The starting design was a 68-residue minibinder, two helices joined by an acidic stretch, with no reliably predicted position on its target, a protein-N(Pi)-phosphohistidine–sugar phosphotransferase from Lactobacillaceae. All structures and binding outcomes here were computed, and none was measured.

The target sequence, possibly one domain of the protein: MLEDYVKPDTVFLQLNVKNRNELFALIAKDLFKKGYVKEGFLDFLTHREDNYPTGLRLESGAVAIPHGDPKFIKKPFVAVVTLEQPIVMQRMDDSNQNLPVDELFVLGLDSGTGHIELLQTIIKLIQQGSFVDQIQATKNEEQVLQVIAETEAAEK

The starting design: QKKKFSDEEKLQFLIFQLIFAINYAKEILEKRAKDDDDDDDDEEDLKVLKKILESIVETVRKLKELMQ

Every replacement was made in the binder, and each trial was compared with the working design, the best one up to that point.

Trial 1 made Phe13Tyr and Gln17Ile in the first helix, where neither original residue had a defined partner. The pair seemed inconsequential for predicted binding and was set aside. An added hydroxyl and the loss of an amide left the binder's placement uncertain.

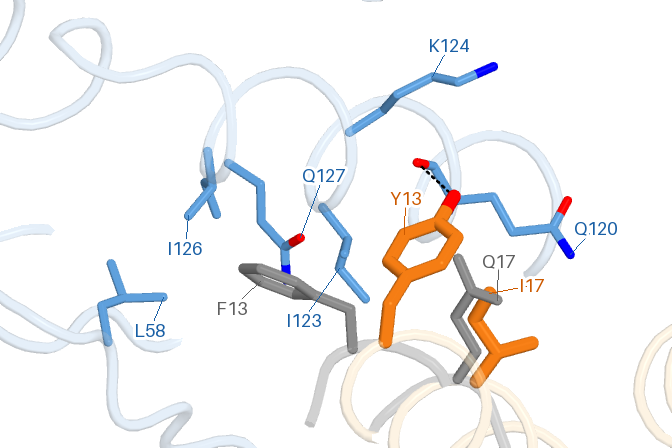
Phe13Tyr and Gln17Ile near target Gln120, Ile123, Ile126 and Gln127, with old side chains gray, new ones orange and target residues blue. Throughout, dashed lines are the polar contacts of just the one model drawn; the text goes by what most predictions agree on, which may be fewer bonds.

Trial 2 combined Gln12Phe and Glu27Tyr, replacing two polar first-helix residues, also without known contacts, with aromatics. This shifted predicted binding unfavorably. There was still no dependable placement from which to read a cause.

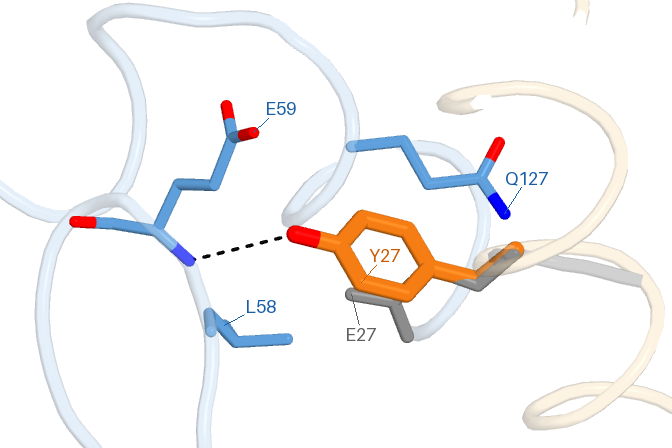
Glu27Tyr with target Leu58, Glu59 and Gln127, the old binder laid onto the new pose.

Trial 3 paired Ile19Tyr in the first helix with Lys51Ile in the second, neither position having an established contact. Predicted target engagement was reduced. The complex remained too uncertain to explain why.

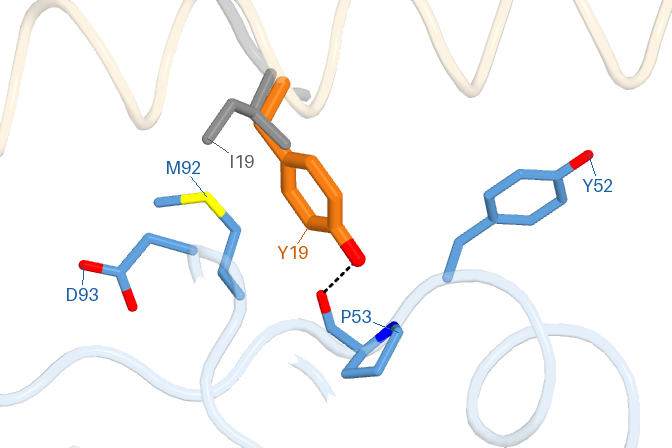
Ile19Tyr with target Tyr52, Pro53, Met92 and Asp93.

Trial 4 made Phe20Ile and Asn23Trp, a turn apart on the still unplaced first helix. Under these replacements, predicted affinity went down. No clear binding arrangement emerged, and the starting sequence remained the working design.

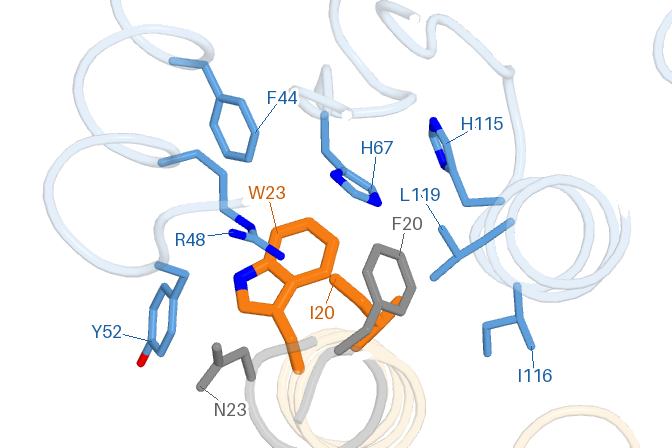
Phe20Ile and Asn23Trp with target Phe44, Arg48, Tyr52, His67 and Leu119.

Trial 5 introduced Phe13Leu and Ala21Leu, again at first-helix positions with no assignable partners. Together they pushed predicted binding upward, and both were kept. The binder now took a definite position, with Leu13 against target Leu56, Ile123, Ile126 and Gln127, and Leu21 against target Ile116. Two leucines on one helical face probably matched this largely hydrophobic surface, though their shares could not be separated.

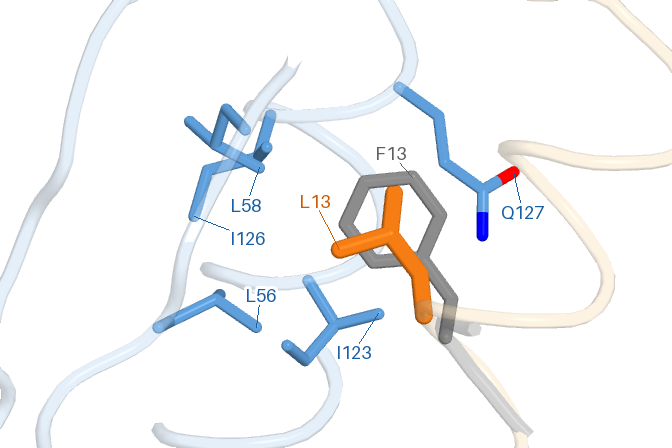
Phe13Leu with target Leu56, Leu58, Ile123, Ile126 and Gln127.

Trial 6 made Leu21Ser and, in the second helix, Val48Leu. The old residues rested on target Ile116 and Gly112, respectively. The variant's predicted affinity decreased. Ser21 had no persistent partner, while Leu48 reached target Gly112 and Thr113. Lost hydrophobic cover over Ile116, which binder Lys51 also left, may have outweighed new hydrogen bonds from binder Tyr24.

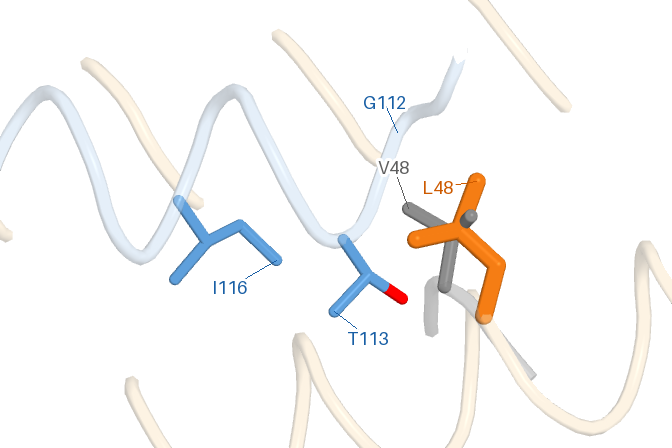
Val48Leu with target Gly112, Thr113 and Ile116.

Trial 7 combined Phe20Ser and Glu30Leu. Phe20 lay against target His67, Met92 and Leu119, and Glu30 hydrogen-bonded to target Tyr52. The pair appeared unfavorable to predicted binding. Ser20 retained only Met92, and Leu30 merely grazed Tyr52. Either the space vacated by the ring or the missing hydrogen bond could have been responsible.

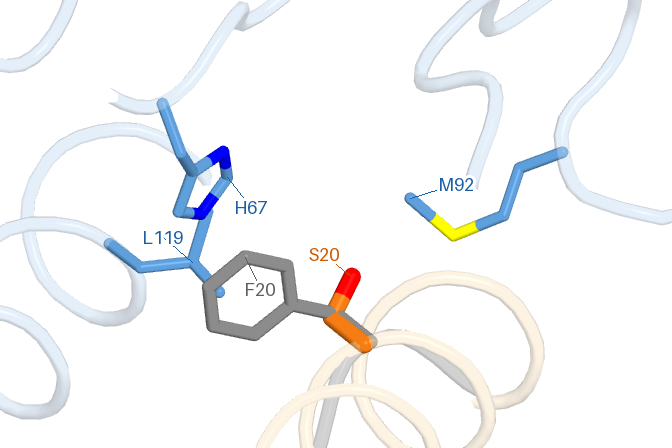
Phe20Ser with target His67, Met92 and Leu119.

Trial 8 tested Leu13Asp alone, at the residue nestled among target Leu56, Ile123, Ile126 and Gln127. It shifted predicted binding sharply for the worse. The binder lost its defined position altogether, probably because a carboxylate is costly to strip of water and bury against aliphatic side chains.

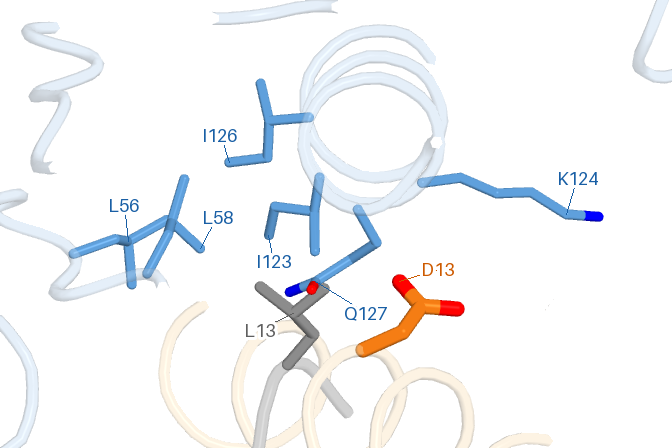
Leu13Asp with target Leu56, Ile123, Ile126 and Gln127.

Trial 9 made Leu21Phe and Glu27Asp. Leu21 touched target Ile116, while Glu27 lay against target Arg48 and Tyr52 and formed a salt bridge with the arginine. Predicted engagement fell below that of the working design. Phe21 extended to target Leu119 and Gln120, but binder Ser55 lost its hydrogen bond to Gln120. Asp27 kept the salt bridge, yet gave up the packing and sat near target Asp69. Charge repulsion there was one plausible cost.

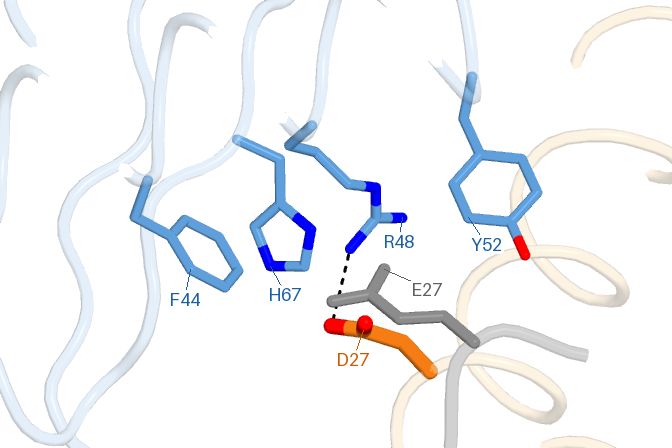
Glu27Asp with target Phe44, Arg48, Tyr52 and His67.

Trial 10 paired Glu30Gly with Ile52Val, changing the hydrogen-bond partner of target Tyr52 and a second-helix residue resting on target Ile116. Predicted affinity went down. Val52 still reached Ile116, but Gly30 made no lasting contact. The lost hydrogen bond, glycine's poor helix propensity or valine's smaller surface might each have contributed.

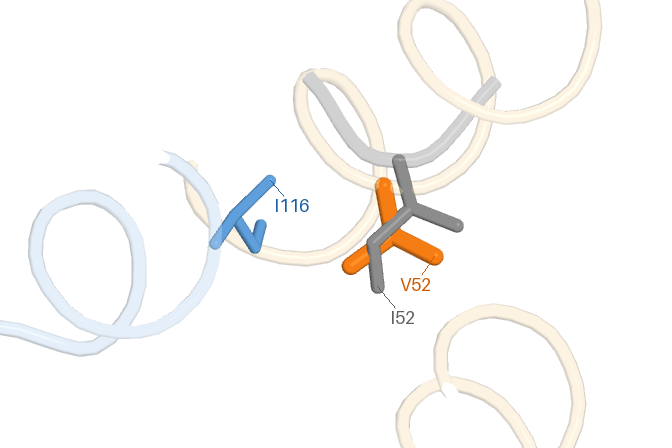
Ile52Val with target Ile116.

Trial 11 made Leu13Glu and Glu27Pro, altering both the contact with the target's Leu56, Ile123 and Ile126 patch and the salt bridge to its Arg48. This pushed predicted binding steeply downward, and no trustworthy placement survived. An acid at position 13 echoed trial 8, although a proline within the helix could have been damaging in itself.

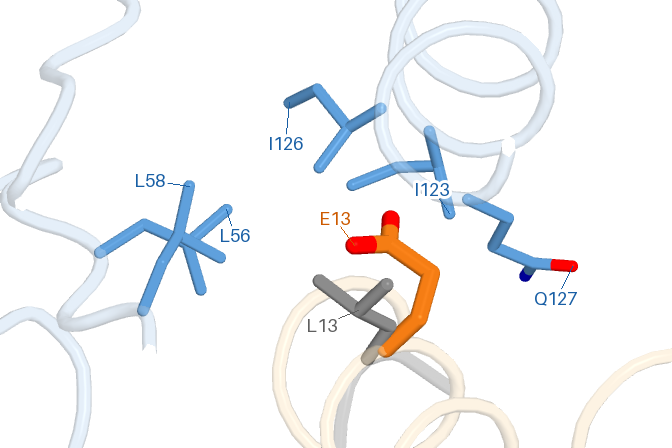
Leu13Glu with target Leu56, Ile123, Ile126 and Gln127, the variant laid onto the earlier design's pose.

Trial 12 tested Phe20Tyr alone, adding a hydroxyl to the ring that lay on target His67, Met92 and Leu119. The variant's predicted affinity increased, and it became the working design. Tyr20 kept those contacts, added target Thr54 and Ile65, and hydrogen-bonded to the target's His67, His115 and Ile65 backbone. Tyrosine likely suited a pocket that offered polar partners beside its hydrophobic walls.

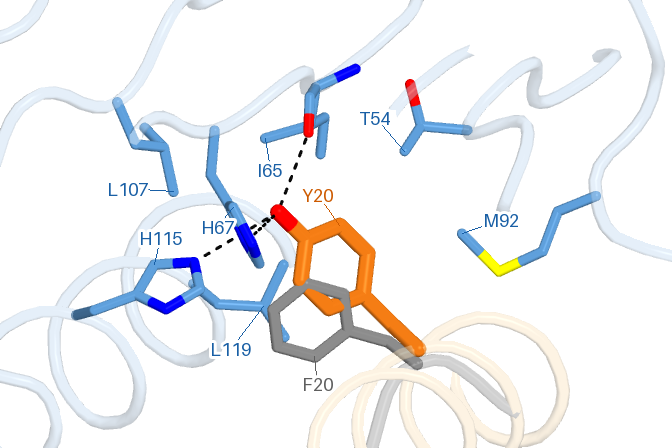
Phe20Tyr with target Thr54, Ile65, His67, Met92, His115 and Leu119.

Trial 13 combined Leu13Phe and Ser55Tyr. Leu13 then touched target Leu56, Ile126 and Gln127, and Ser55, in the second helix, hydrogen-bonded to target Gln120. The combination seemed unfavorable to predicted binding. Phe13 traded Leu56 for target Leu58, and Tyr55 lay on target Ile116 and Gln120 without the hydrogen bond. Binder Phe5, Phe16 and Leu21 also lost contacts, suggesting that the added bulk disturbed the fit.

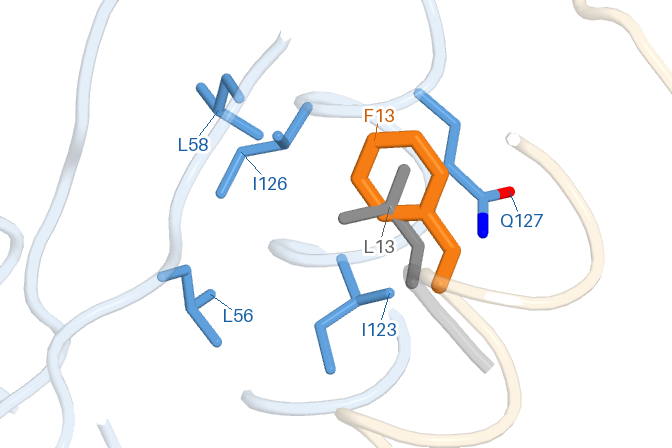
Leu13Phe with target Leu56, Leu58, Ile123, Ile126 and Gln127.

Trial 14 made Lys4Thr near the binder's N-terminus, where the lysine only brushed target Gly129. It left predicted binding about where it was and was not kept. Thr4 found no regular partner, consistent with a peripheral position that contributed little.

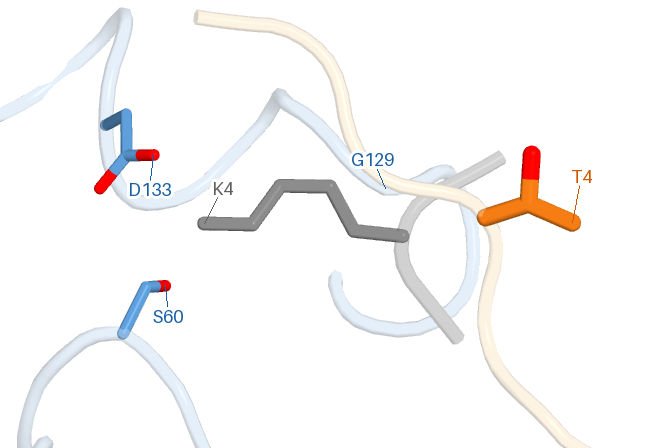
Lys4Thr with target Ser60, Gly129 and Asp133.

Trial 15 paired Phe16Tyr with Ser55Val. Phe16 sat among target Thr54, Leu56, Ile65, Met92 and Ile123, and Ser55 still hydrogen-bonded to target Gln120. Predicted engagement improved, and both replacements were carried forward. Tyr16 contacted target Leu56, Arg57, Met92 and Asp93 and hydrogen-bonded to the Arg57 backbone, while Val55 met target Ile116 and Gln120. The new hydrogen bond, valine's compact hydrophobic surface or both may have helped. Tyr55 had reached the same partners in trial 13, so those contacts alone were no guarantee.

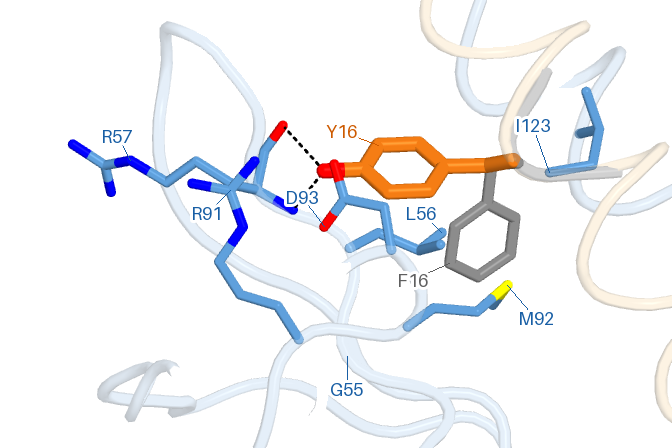
Phe16Tyr with target Leu56, Arg57, Met92, Asp93 and Ile123.

Trial 16 made Glu9Arg and Val48Thr. Glu9, early in the first helix, lay against the like-charged target Glu59, and Val48 rested on target Gly112. Under this pair, predicted affinity went up, and both entered the working design. Arg9 lay along target Gln127 and hydrogen-bonded to the backbone of Ile126 and Gln127, while Thr48 retained Gly112. Exchanging repulsion for hydrogen bonds at the end of a target helix was a likely explanation, though Arg9 was never tested alone.

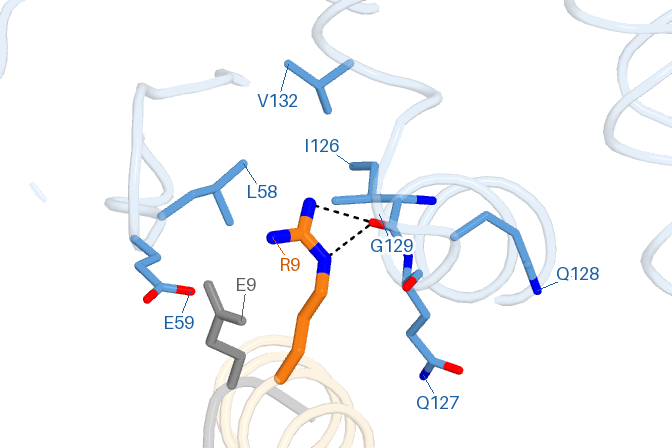
Glu9Arg with target Glu59, Ile126, Gln127 and Gln128.

Trial 17 combined Tyr24Trp and Glu27Arg. Tyr24 covered target His67, Gly112 and Ile116, and Glu27 held its contacts with target Arg48 and Tyr52. The changes pushed predicted binding downward. Trp24 kept the old partners and added target His115, whereas Arg27 lay on target Phe44 and Tyr52 with no salt bridge. Reversing the charge beside Arg48 probably hurt, but the larger ring could not be ruled out.

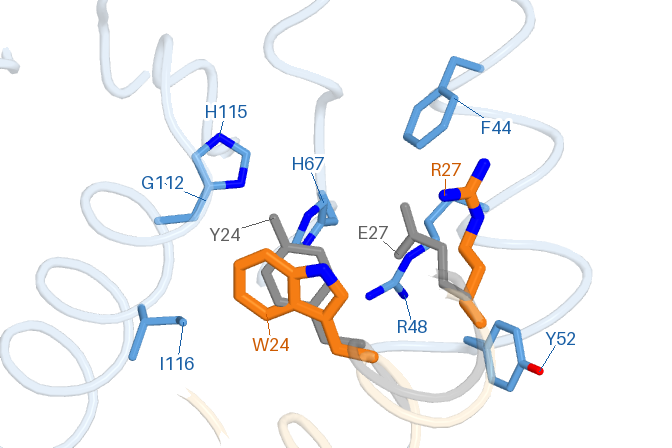
Tyr24Trp and Glu27Arg with target Phe44, Arg48, Tyr52, His67, His115 and Ile116.

Trial 18 tested Glu43Lys near the start of the second helix, where the glutamate had no consistent target contact. Predicted affinity was roughly maintained, and the working design was unchanged. Lys43 was equally detached, so charge probably mattered little this far from the interface.

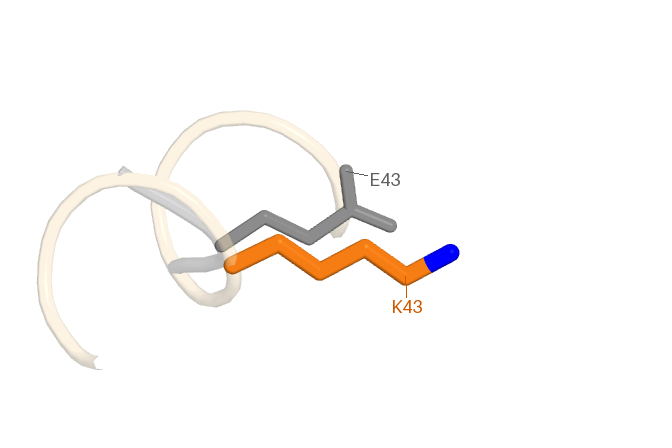
Glu43Lys, with no target residue close enough to be drawn.

Trial 19 made Ile15Thr and Leu18Ile, at first-helix positions that did not regularly touch the target. They seemed inconsequential for predicted binding and were not adopted. Neither new residue engaged the target. Contacts appeared elsewhere, including a salt bridge from binder Lys31 to target Asp69, without an evident benefit.

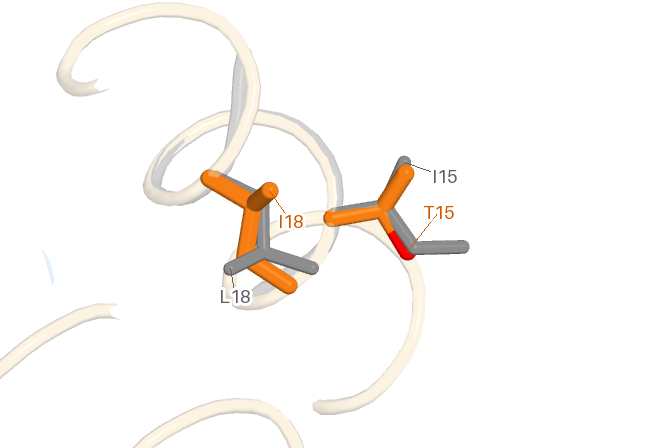
Ile15Thr and Leu18Ile, with no target residue close enough to be drawn.

The best design overall came from trial 16 and carried Glu9Arg, Phe13Leu, Phe16Tyr, Phe20Tyr, Ala21Leu, Val48Thr and Ser55Val. It had a confidently modelled interface, and its predicted binding was far better than that of the starting design.

The final sequence: QKKKFSDERKLQLLIYQLIYLINYAKEILEKRAKDDDDDDDDEEDLKTLKKILEVIVETVRKLKELMQ

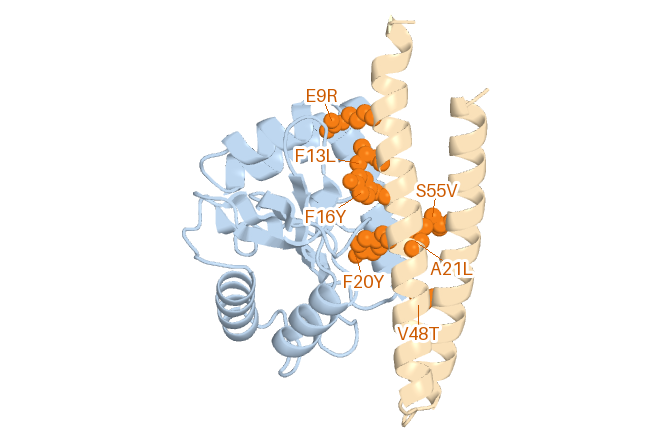
The whole final complex, with the target pale blue, the binder pale orange and the side chains that differ from the start as orange spheres.

The predictions favored a first helix that presented aliphatic side chains to the target's hydrophobic helical face: leucine at binder position 13 for target Ile123 and Ile126, and leucine at 21 for target Ile116 and Leu119. They favored tyrosine at binder positions 16 and 20, where the rings lay on target Met92 and the hydroxyls could reach the target's Arg57 backbone and His67. At the edges, the preferred design used binder Arg9 for the target backbone at Ile126 and Gln127, Glu27 for target Arg48, and Glu30 for target Tyr52. Binder Tyr24 and the second helix's Thr48, Lys51, Ile52 and Val55 covered the target from Gly112 to Gln120.

The predictions argued most strongly against an acid at binder position 13. They also disfavored variants that put serine at 20 or 21, replaced Glu27 or Glu30, or added aromatic bulk at 21 or 55, while changes away from the interface made little difference. Only Leu13 over aspartate and Tyr20 over phenylalanine were preferences isolated by single replacements, and the rest were inferred from paired changes and modelled contacts.